# Designing a nanobody against 5-hydroxyisourate hydrolase

The target is 5-hydroxyisourate hydrolase: MSHVTTHVLDSVHGRPAAGLSVRLLHGDVEVATGVTDADGRVSSLGPDQLHEGTYQLVFATGAWFADRGIATFYPEVRIAFGVDGDPHYHVPLLLSPFGYSTYRGS

The starting nanobody, numbered sequentially rather than by an antibody scheme: EVQLLESGGGEVQPGGSLRLSCAASGFTFSSSIMSWYRQAPGKQREWVSVINPGGHKAYAESVKGRFTISRDNAKNTLYLQMSSLRAEDTAVYYCVRIVDEDGYTHGDFEFYWGQGTLVTVKP

Computed backbone of the complex, before any changes:
């Protein structure tokens, strides 16, 4: 199981956001990529153990909305978070065209 | 068991204000994602607003600047302050708890819905 996981909700429709591209970065270096599945999850997003440091998840929200004919304020969403010795990090995204929310999942 | 009980709905004139409340029980409210959805007669259910455990808020474009979501963790209560109400705001408003199971590679978001409270903005 990847050290970092995510889960994306299409808040407007109350359903998972499937087919959304996600990148995991450490600094400027891309560590992993994935695409959300039918459940809005990415089954593998990098190694089982990450080095300590600051990471970003980058969600290709602009392209995702554009494919669906929906205007959005967000060409992408970036979420920075720290990795510092916990066994797992869940970083979900609650997404709408003009608003989003994130939190550390349990 | 999860219980969500909305109140504060009623009839109001255009331009008026209402405050909706949702009394929550059966789960740890302070760590939960809470949301409001609404459904107008003959329309699909639509998202209104969300508030995460840290207090970060997001709104649908149609209500931004007029509605304010808030929570009182001491009272296990979610609020929606509605102002400058319009006829198109007429709907049943639902309190919603959104659950995302950590650490799993499968499974959808789970939604727990209240029974709803009716808001009618008179013509």

All structures and effects described here are computed, not measured, and real binding may differ.

1. Does binding get better or worse with Asp102Gly, in the binder's CDR3 loop? Better, the prediction says. The aspartate rests against target His90 and Ser106, while glycine only grazes them. Since less contact gives a better result, the aspartate may cost more to fit here than it returns, or the loop may benefit from glycine's flexibility. This design becomes the baseline, the best so far, on which the next round builds.

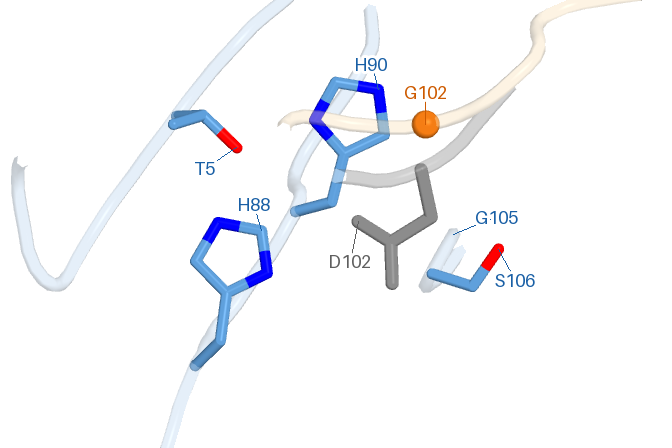
Asp102Gly near target His88, His90 and Ser106, with the old side chain in gray, the new residue in orange and the target's residues in blue. The close-ups each come from a single predicted structure, whose polar contacts are dashed; the discussion ignores those that don't recur across predictions.

2. Would Asp108Gly, also in CDR3, hurt the binder's grip? No, it is predicted to improve it. The aspartate leans on target Pro16, whereas glycine makes only light contact with target His7, Pro16, Asp39 and Arg41. The binder's neighboring Phe109 now reaches that proline. Removing the side chain may let the ring settle in, and may also ease repulsion from target Asp39. The replacement joins the baseline.

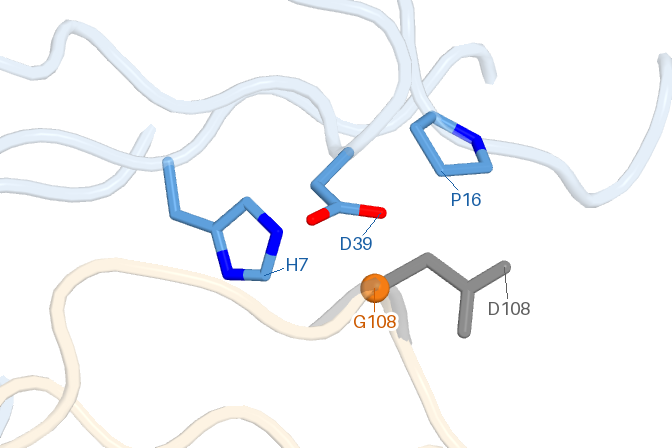
Asp108Gly beside target His7, Pro16 and Asp39.

3. How does Asp100Val in CDR3 change binding? It erodes predicted binding severely. The aspartate hydrogen-bonds to target His7 and His90, and with valine the binder can no longer be placed reliably on the target. Valine is branched and nonpolar, so it has nothing with which to bond to the histidines, which probably explains the loss. The baseline keeps Asp100.

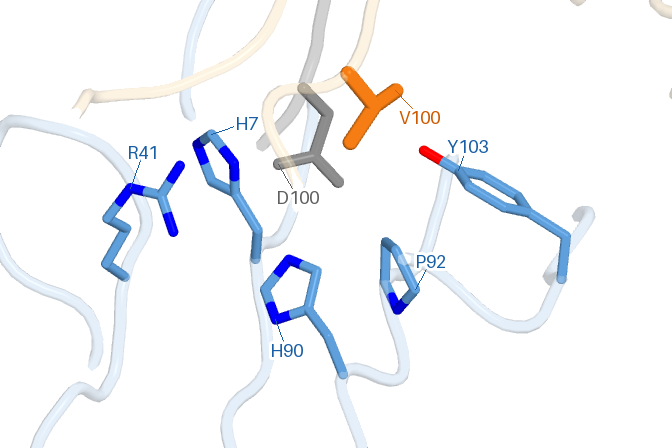
Asp100Val among target His7, Arg41, His90, Pro92 and Tyr103.

4. Is Gly107Glu in CDR3 affinity-enhancing, affinity-reducing or neutral? Strongly affinity-reducing, as modelled. The glycine's backbone hydrogen-bonds to target Asp39 and Arg41, while the glutamate variant yields no dependable bound structure. A backbone lying so close may leave little room for a side chain, especially one that brings negative charge toward the target's aspartate. Glycine stays.

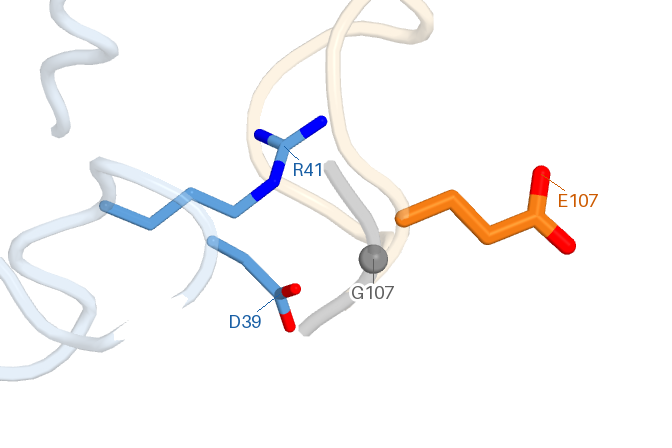
Gly107Glu next to target Asp39 and Arg41.

5. Is binding better or worse with Ile98Leu, near the start of CDR3? Much worse, by the prediction. Isoleucine sits against target Leu9, and with leucine the binder's position becomes uncertain. The two side chains are equal in size and both hydrophobic, but they branch at different carbons. Shape may therefore matter, for the contact or for supporting the loop, though the contacts alone do not explain so large a drop. The baseline is unchanged.

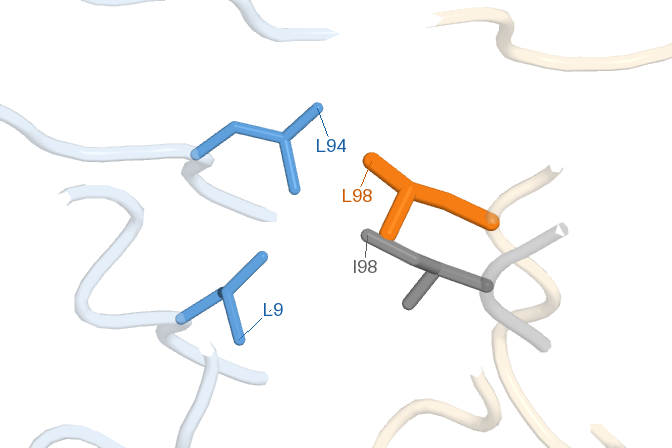
Ile98Leu with target Leu9 and Leu94.

6. Would Gly102Asp, restoring the original CDR3 residue, hurt the grip? Yes, it is expected to weaken binding. In the current baseline, binder Gly102 shares a backbone-to-backbone hydrogen bond with target Ser106. Aspartate gives that up, bonding to target His90 and pressing against both residues, while binder Tyr104 loses its backbone bond to target Arg41. The side-chain bond apparently does not repay what the backbone loses. Glycine is retained, in agreement with round 1.

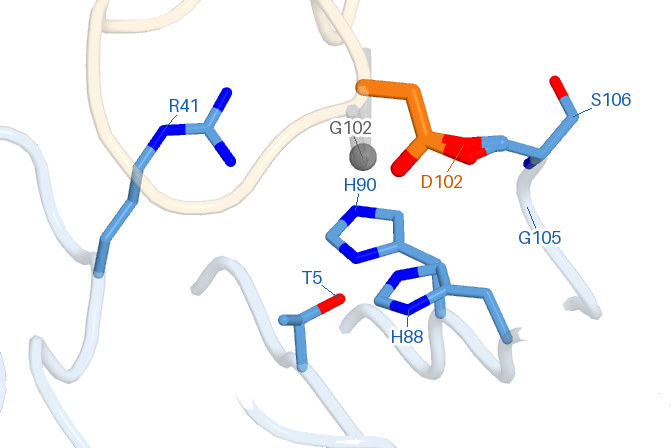
Gly102Asp with target Arg41, His88, His90 and Ser106 nearby.

7. What does Lys57Pro, in CDR2, do to binding? It gives a large predicted boost. Lysine has no lasting contact with the target, and proline merely brushes target Tyr100, so direct contact does not account for the gain. Proline restricts the backbone and may hold CDR2 in a shape that suits the target, although losing the positive charge could also matter. Pro57 enters the baseline.

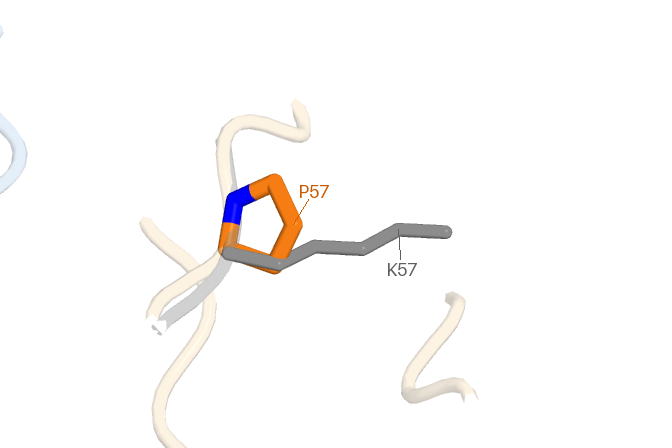
Lys57Pro, with no target residue close enough to be drawn.

8. Does Gly103Pro in CDR3 enhance affinity, reduce it or leave it alone? It reduces predicted affinity. Glycine skims target Met1 and Ser106, while proline fits against these and target Thr5, His88 and His90. However, backbone bonds to target Arg41 move from binder Glu101 and Tyr104 to Gly102 and Thr105, and the bond from binder Gly102 to target Ser106 disappears. Stiffening this turn may strain the loop more than the added packing is worth. The replacement is dropped.

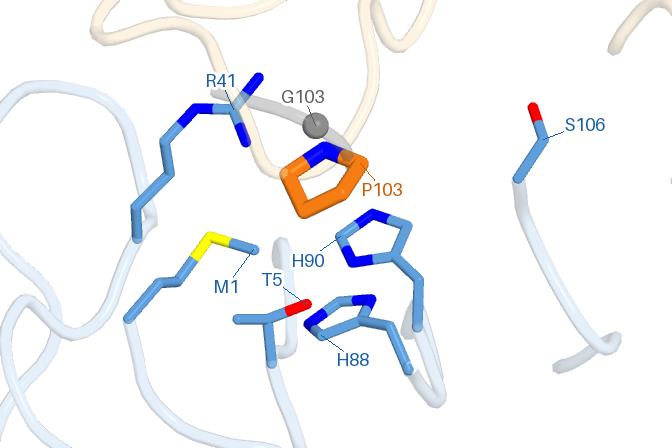
Gly103Pro among target Met1, Thr5, His88, His90 and Ser106.

9. Does Asn52Ile in CDR2 make binding worse or better? Worse, according to the prediction. Asparagine hydrogen-bonds to the backbone of target Thr102 and lies against target Tyr103. Isoleucine touches target Ser101 and Tyr103 but cannot make that bond. Binder Pro53 also loses contact with target Tyr103, and binder Gly102 its bond to target Ser106, although binder Tyr104 gains some packing. The site seems to prefer a polar partner for the target's backbone, and Asn52 stays.

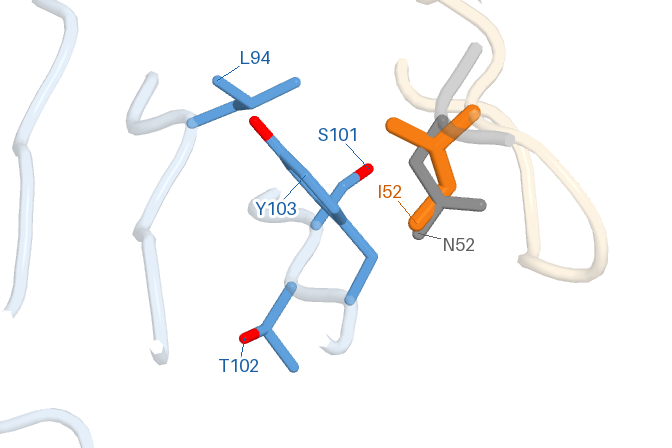
Asn52Ile beside target Leu94, Ser101, Thr102 and Tyr103.

10. Would His106Lys in CDR3 loosen the binder's hold? No, predicted binding stays about the same. Histidine bonds to target Arg41 through its backbone, whereas lysine has only glancing contact with target Asp39 and Arg41. Neither side chain appears to contribute much, and this particular backbone bond seems dispensable. With no clear gain, the baseline keeps histidine.

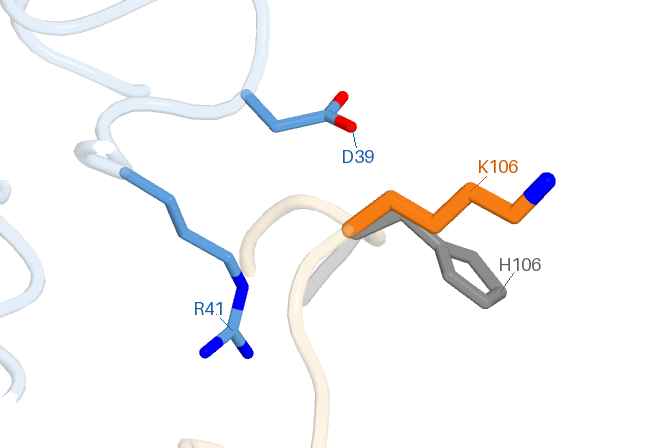
His106Lys near target Asp39 and Arg41.

11. How does binding respond to Gly102Tyr in CDR3? It is predicted to erode. Tyrosine spreads across target Met1, His88, His90 and Ser106, but the glycine's backbone bond to that serine is lost. Both an acid and an aromatic ring have now made more contact here than glycine and fared worse, suggesting that the turn needs smallness or backbone freedom. Gly102 remains in the baseline.

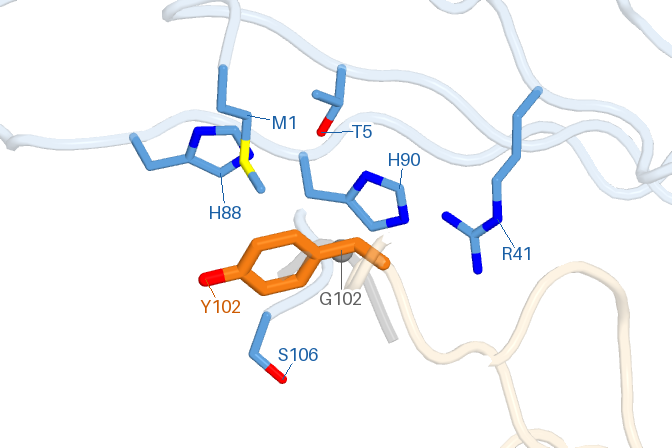
Gly102Tyr among target Met1, His88, His90 and Ser106.

12. Should Phe109Tyr in CDR3 count as affinity-enhancing, affinity-reducing or neutral? Affinity-reducing, as computed. Both rings nestle against target His7, Val8, Leu9 and Pro16, and tyrosine adds a hydrogen bond to the backbone of that histidine. Other contacts appear too, including a bond from binder His56 to target Ser101. Yet binder Glu101, Gly102 and Gly107 lose backbone bonds to target Arg41, Ser106 and Asp39, respectively. Making room for the hydroxyl may displace the rest of the loop. Phenylalanine stays.

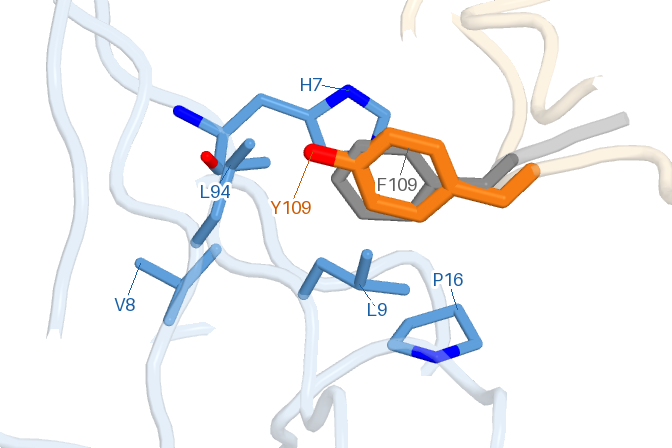
Phe109Tyr with target His7, Val8, Leu9, Pro16 and Leu94.

13. Is binding worse or better after Ile33Leu, in CDR1? The prediction is worse. Either side chain rests on target Leu94 and Tyr103, so the contacts do not explain the difference. As at binder position 98, isoleucine's branch close to the backbone may simply fit better. The baseline keeps Ile33.

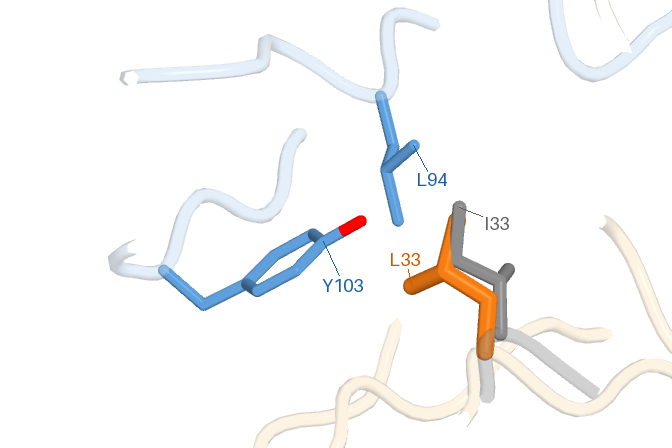
Ile33Leu next to target Leu94 and Tyr103.

14. Would Ala58Thr in CDR2, together with Tyr104Glu in CDR3, hurt the grip? No, the pair is expected to improve it. Alanine scarcely reaches target Gly99 and Tyr100, while the larger threonine settles against them. Glutamate trades the tyrosine's backbone bond to target Arg41 for contact with target Met1. That arginine also releases the backbones of binder Glu101 and His106, and engages the backbone of binder Gly102 and both the backbone and side chain of binder Thr105. Closer CDR2 packing, the rearranged bonds or both could be responsible, so neither replacement can be credited alone. Both join the baseline.

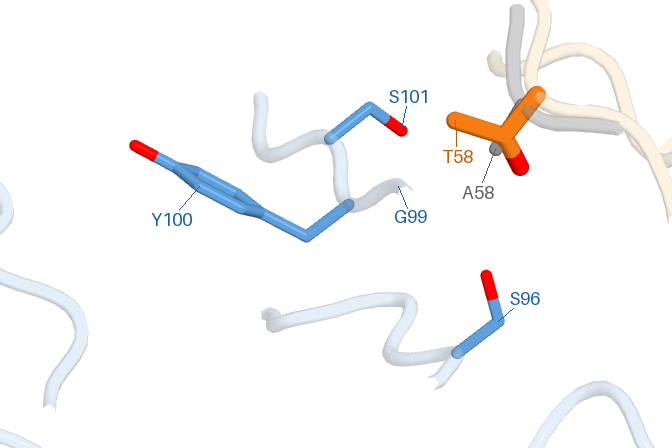
Ala58Thr beside target Ser96, Gly99, Tyr100 and Ser101.

15. How does Asp100Asn in CDR3 affect binding? It erodes it in the prediction. Aspartate hydrogen-bonds to target His7 and His90 and, in this baseline, forms a salt bridge with target Arg41. Asparagine bonds to target His7 and Tyr103 and touches target Pro92, but loses the His90 bond and the salt bridge. The side chain of binder Thr105 also lets go of target Arg41, though some backbone bonds return. Together with round 3, this suggests that a polar group preserves part of the interaction and negative charge completes it. Aspartate stays.

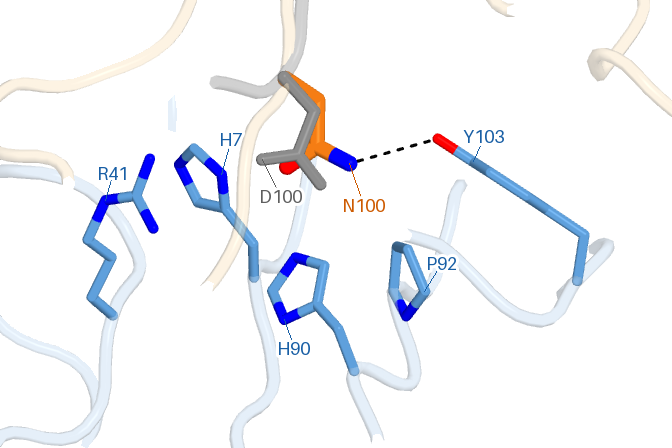
Asp100Asn among target His7, Arg41, His90, Pro92 and Tyr103.

16. Is Phe109Glu in CDR3 enhancing, reducing or neutral for affinity? Sharply reducing, as predicted. The ring's packing against target His7, Val8, Leu9 and Pro16 vanishes, and glutamate finds no stable partner. The binder also sits differently: its Tyr37 and Asp100 make new contacts, but its Thr58 leaves target Tyr100, and its Glu61 and Lys64 leave target Phe98. A charged group is probably a poor match for this largely nonpolar patch, where even tyrosine was disfavored. The baseline stands.

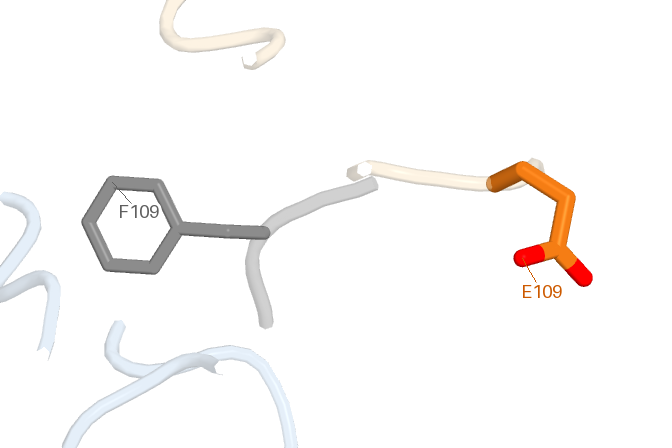
Phe109Glu, with the old binder laid onto the new pose and no target residue close enough to be drawn.

17. Does binding get better or worse with Gly107Tyr in CDR3? Worse, as modelled. Tyrosine lies against target Asp39 and Arg41 and keeps the backbone bond to the arginine, but swaps the one to the aspartate for target His7. Binder Gly102 and Thr105 lose their bonds to target Arg41, while binder Glu101 regains its own. As with glutamate, a side chain here seems to disturb the loop's close approach, though the uncharged ring does less harm. Glycine is kept.

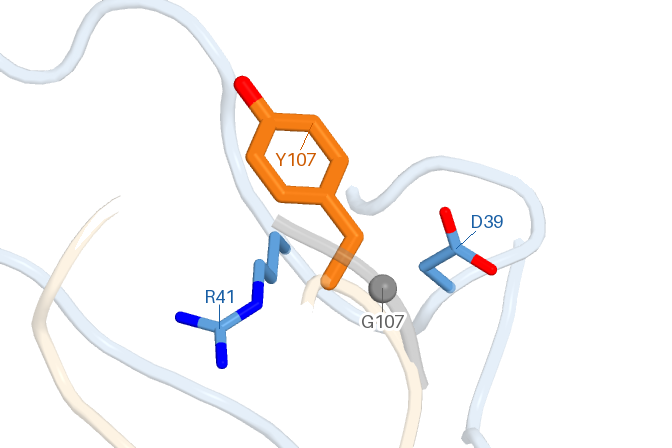
Gly107Tyr next to target Asp39 and Arg41.

The best design is the baseline from round 14, which carries Lys57Pro, Ala58Thr, Asp102Gly, Tyr104Glu and Asp108Gly. It is predicted to bind far better than the starting nanobody, and its interface is modelled with confidence.

Its sequence is: EVQLLESGGGEVQPGGSLRLSCAASGFTFSSSIMSWYRQAPGKQREWVSVINPGGHPTYAESVKGRFTISRDNAKNTLYLQMSSLRAEDTAVYYCVRIVDEGGETHGGFEFYWGQGTLVTVKP

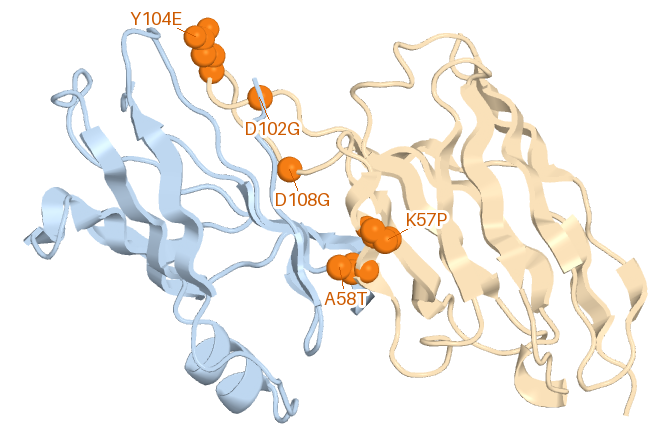
The whole final complex, with the target in pale blue, the binder in pale orange and the side chains that differ from the start as orange spheres.

What does this target want from a binder? The predictions favor a few closely matched side chains. On the nonpolar side, these are binder Phe109 on the patch around target Val8, Leu9 and Pro16, binder Ile98 on target Leu9, and binder Ile33 on target Leu94 and Tyr103. On the polar side, they are a negatively charged Asp100 facing target His7, His90 and Arg41, and an Asn52 that can bond to the backbone of target Thr102.

Around these anchors, the predictions favor a CDR3 that lays its backbone along target Asp39 and Arg41, with glycine at binder positions 102, 103, 107 and 108, while position 106 accepts histidine or lysine. In CDR2 they favor proline at 57, and threonine at 58 as tested alongside glutamate at 104.

They disfavor adding side chains at those glycines, putting polar groups at binder position 109, and making 52 or 100 hydrophobic. Even the conservative swaps tried at the anchors lower predicted binding, and extra contact at one residue often fails to help when the surrounding loop loses its own hydrogen bonds.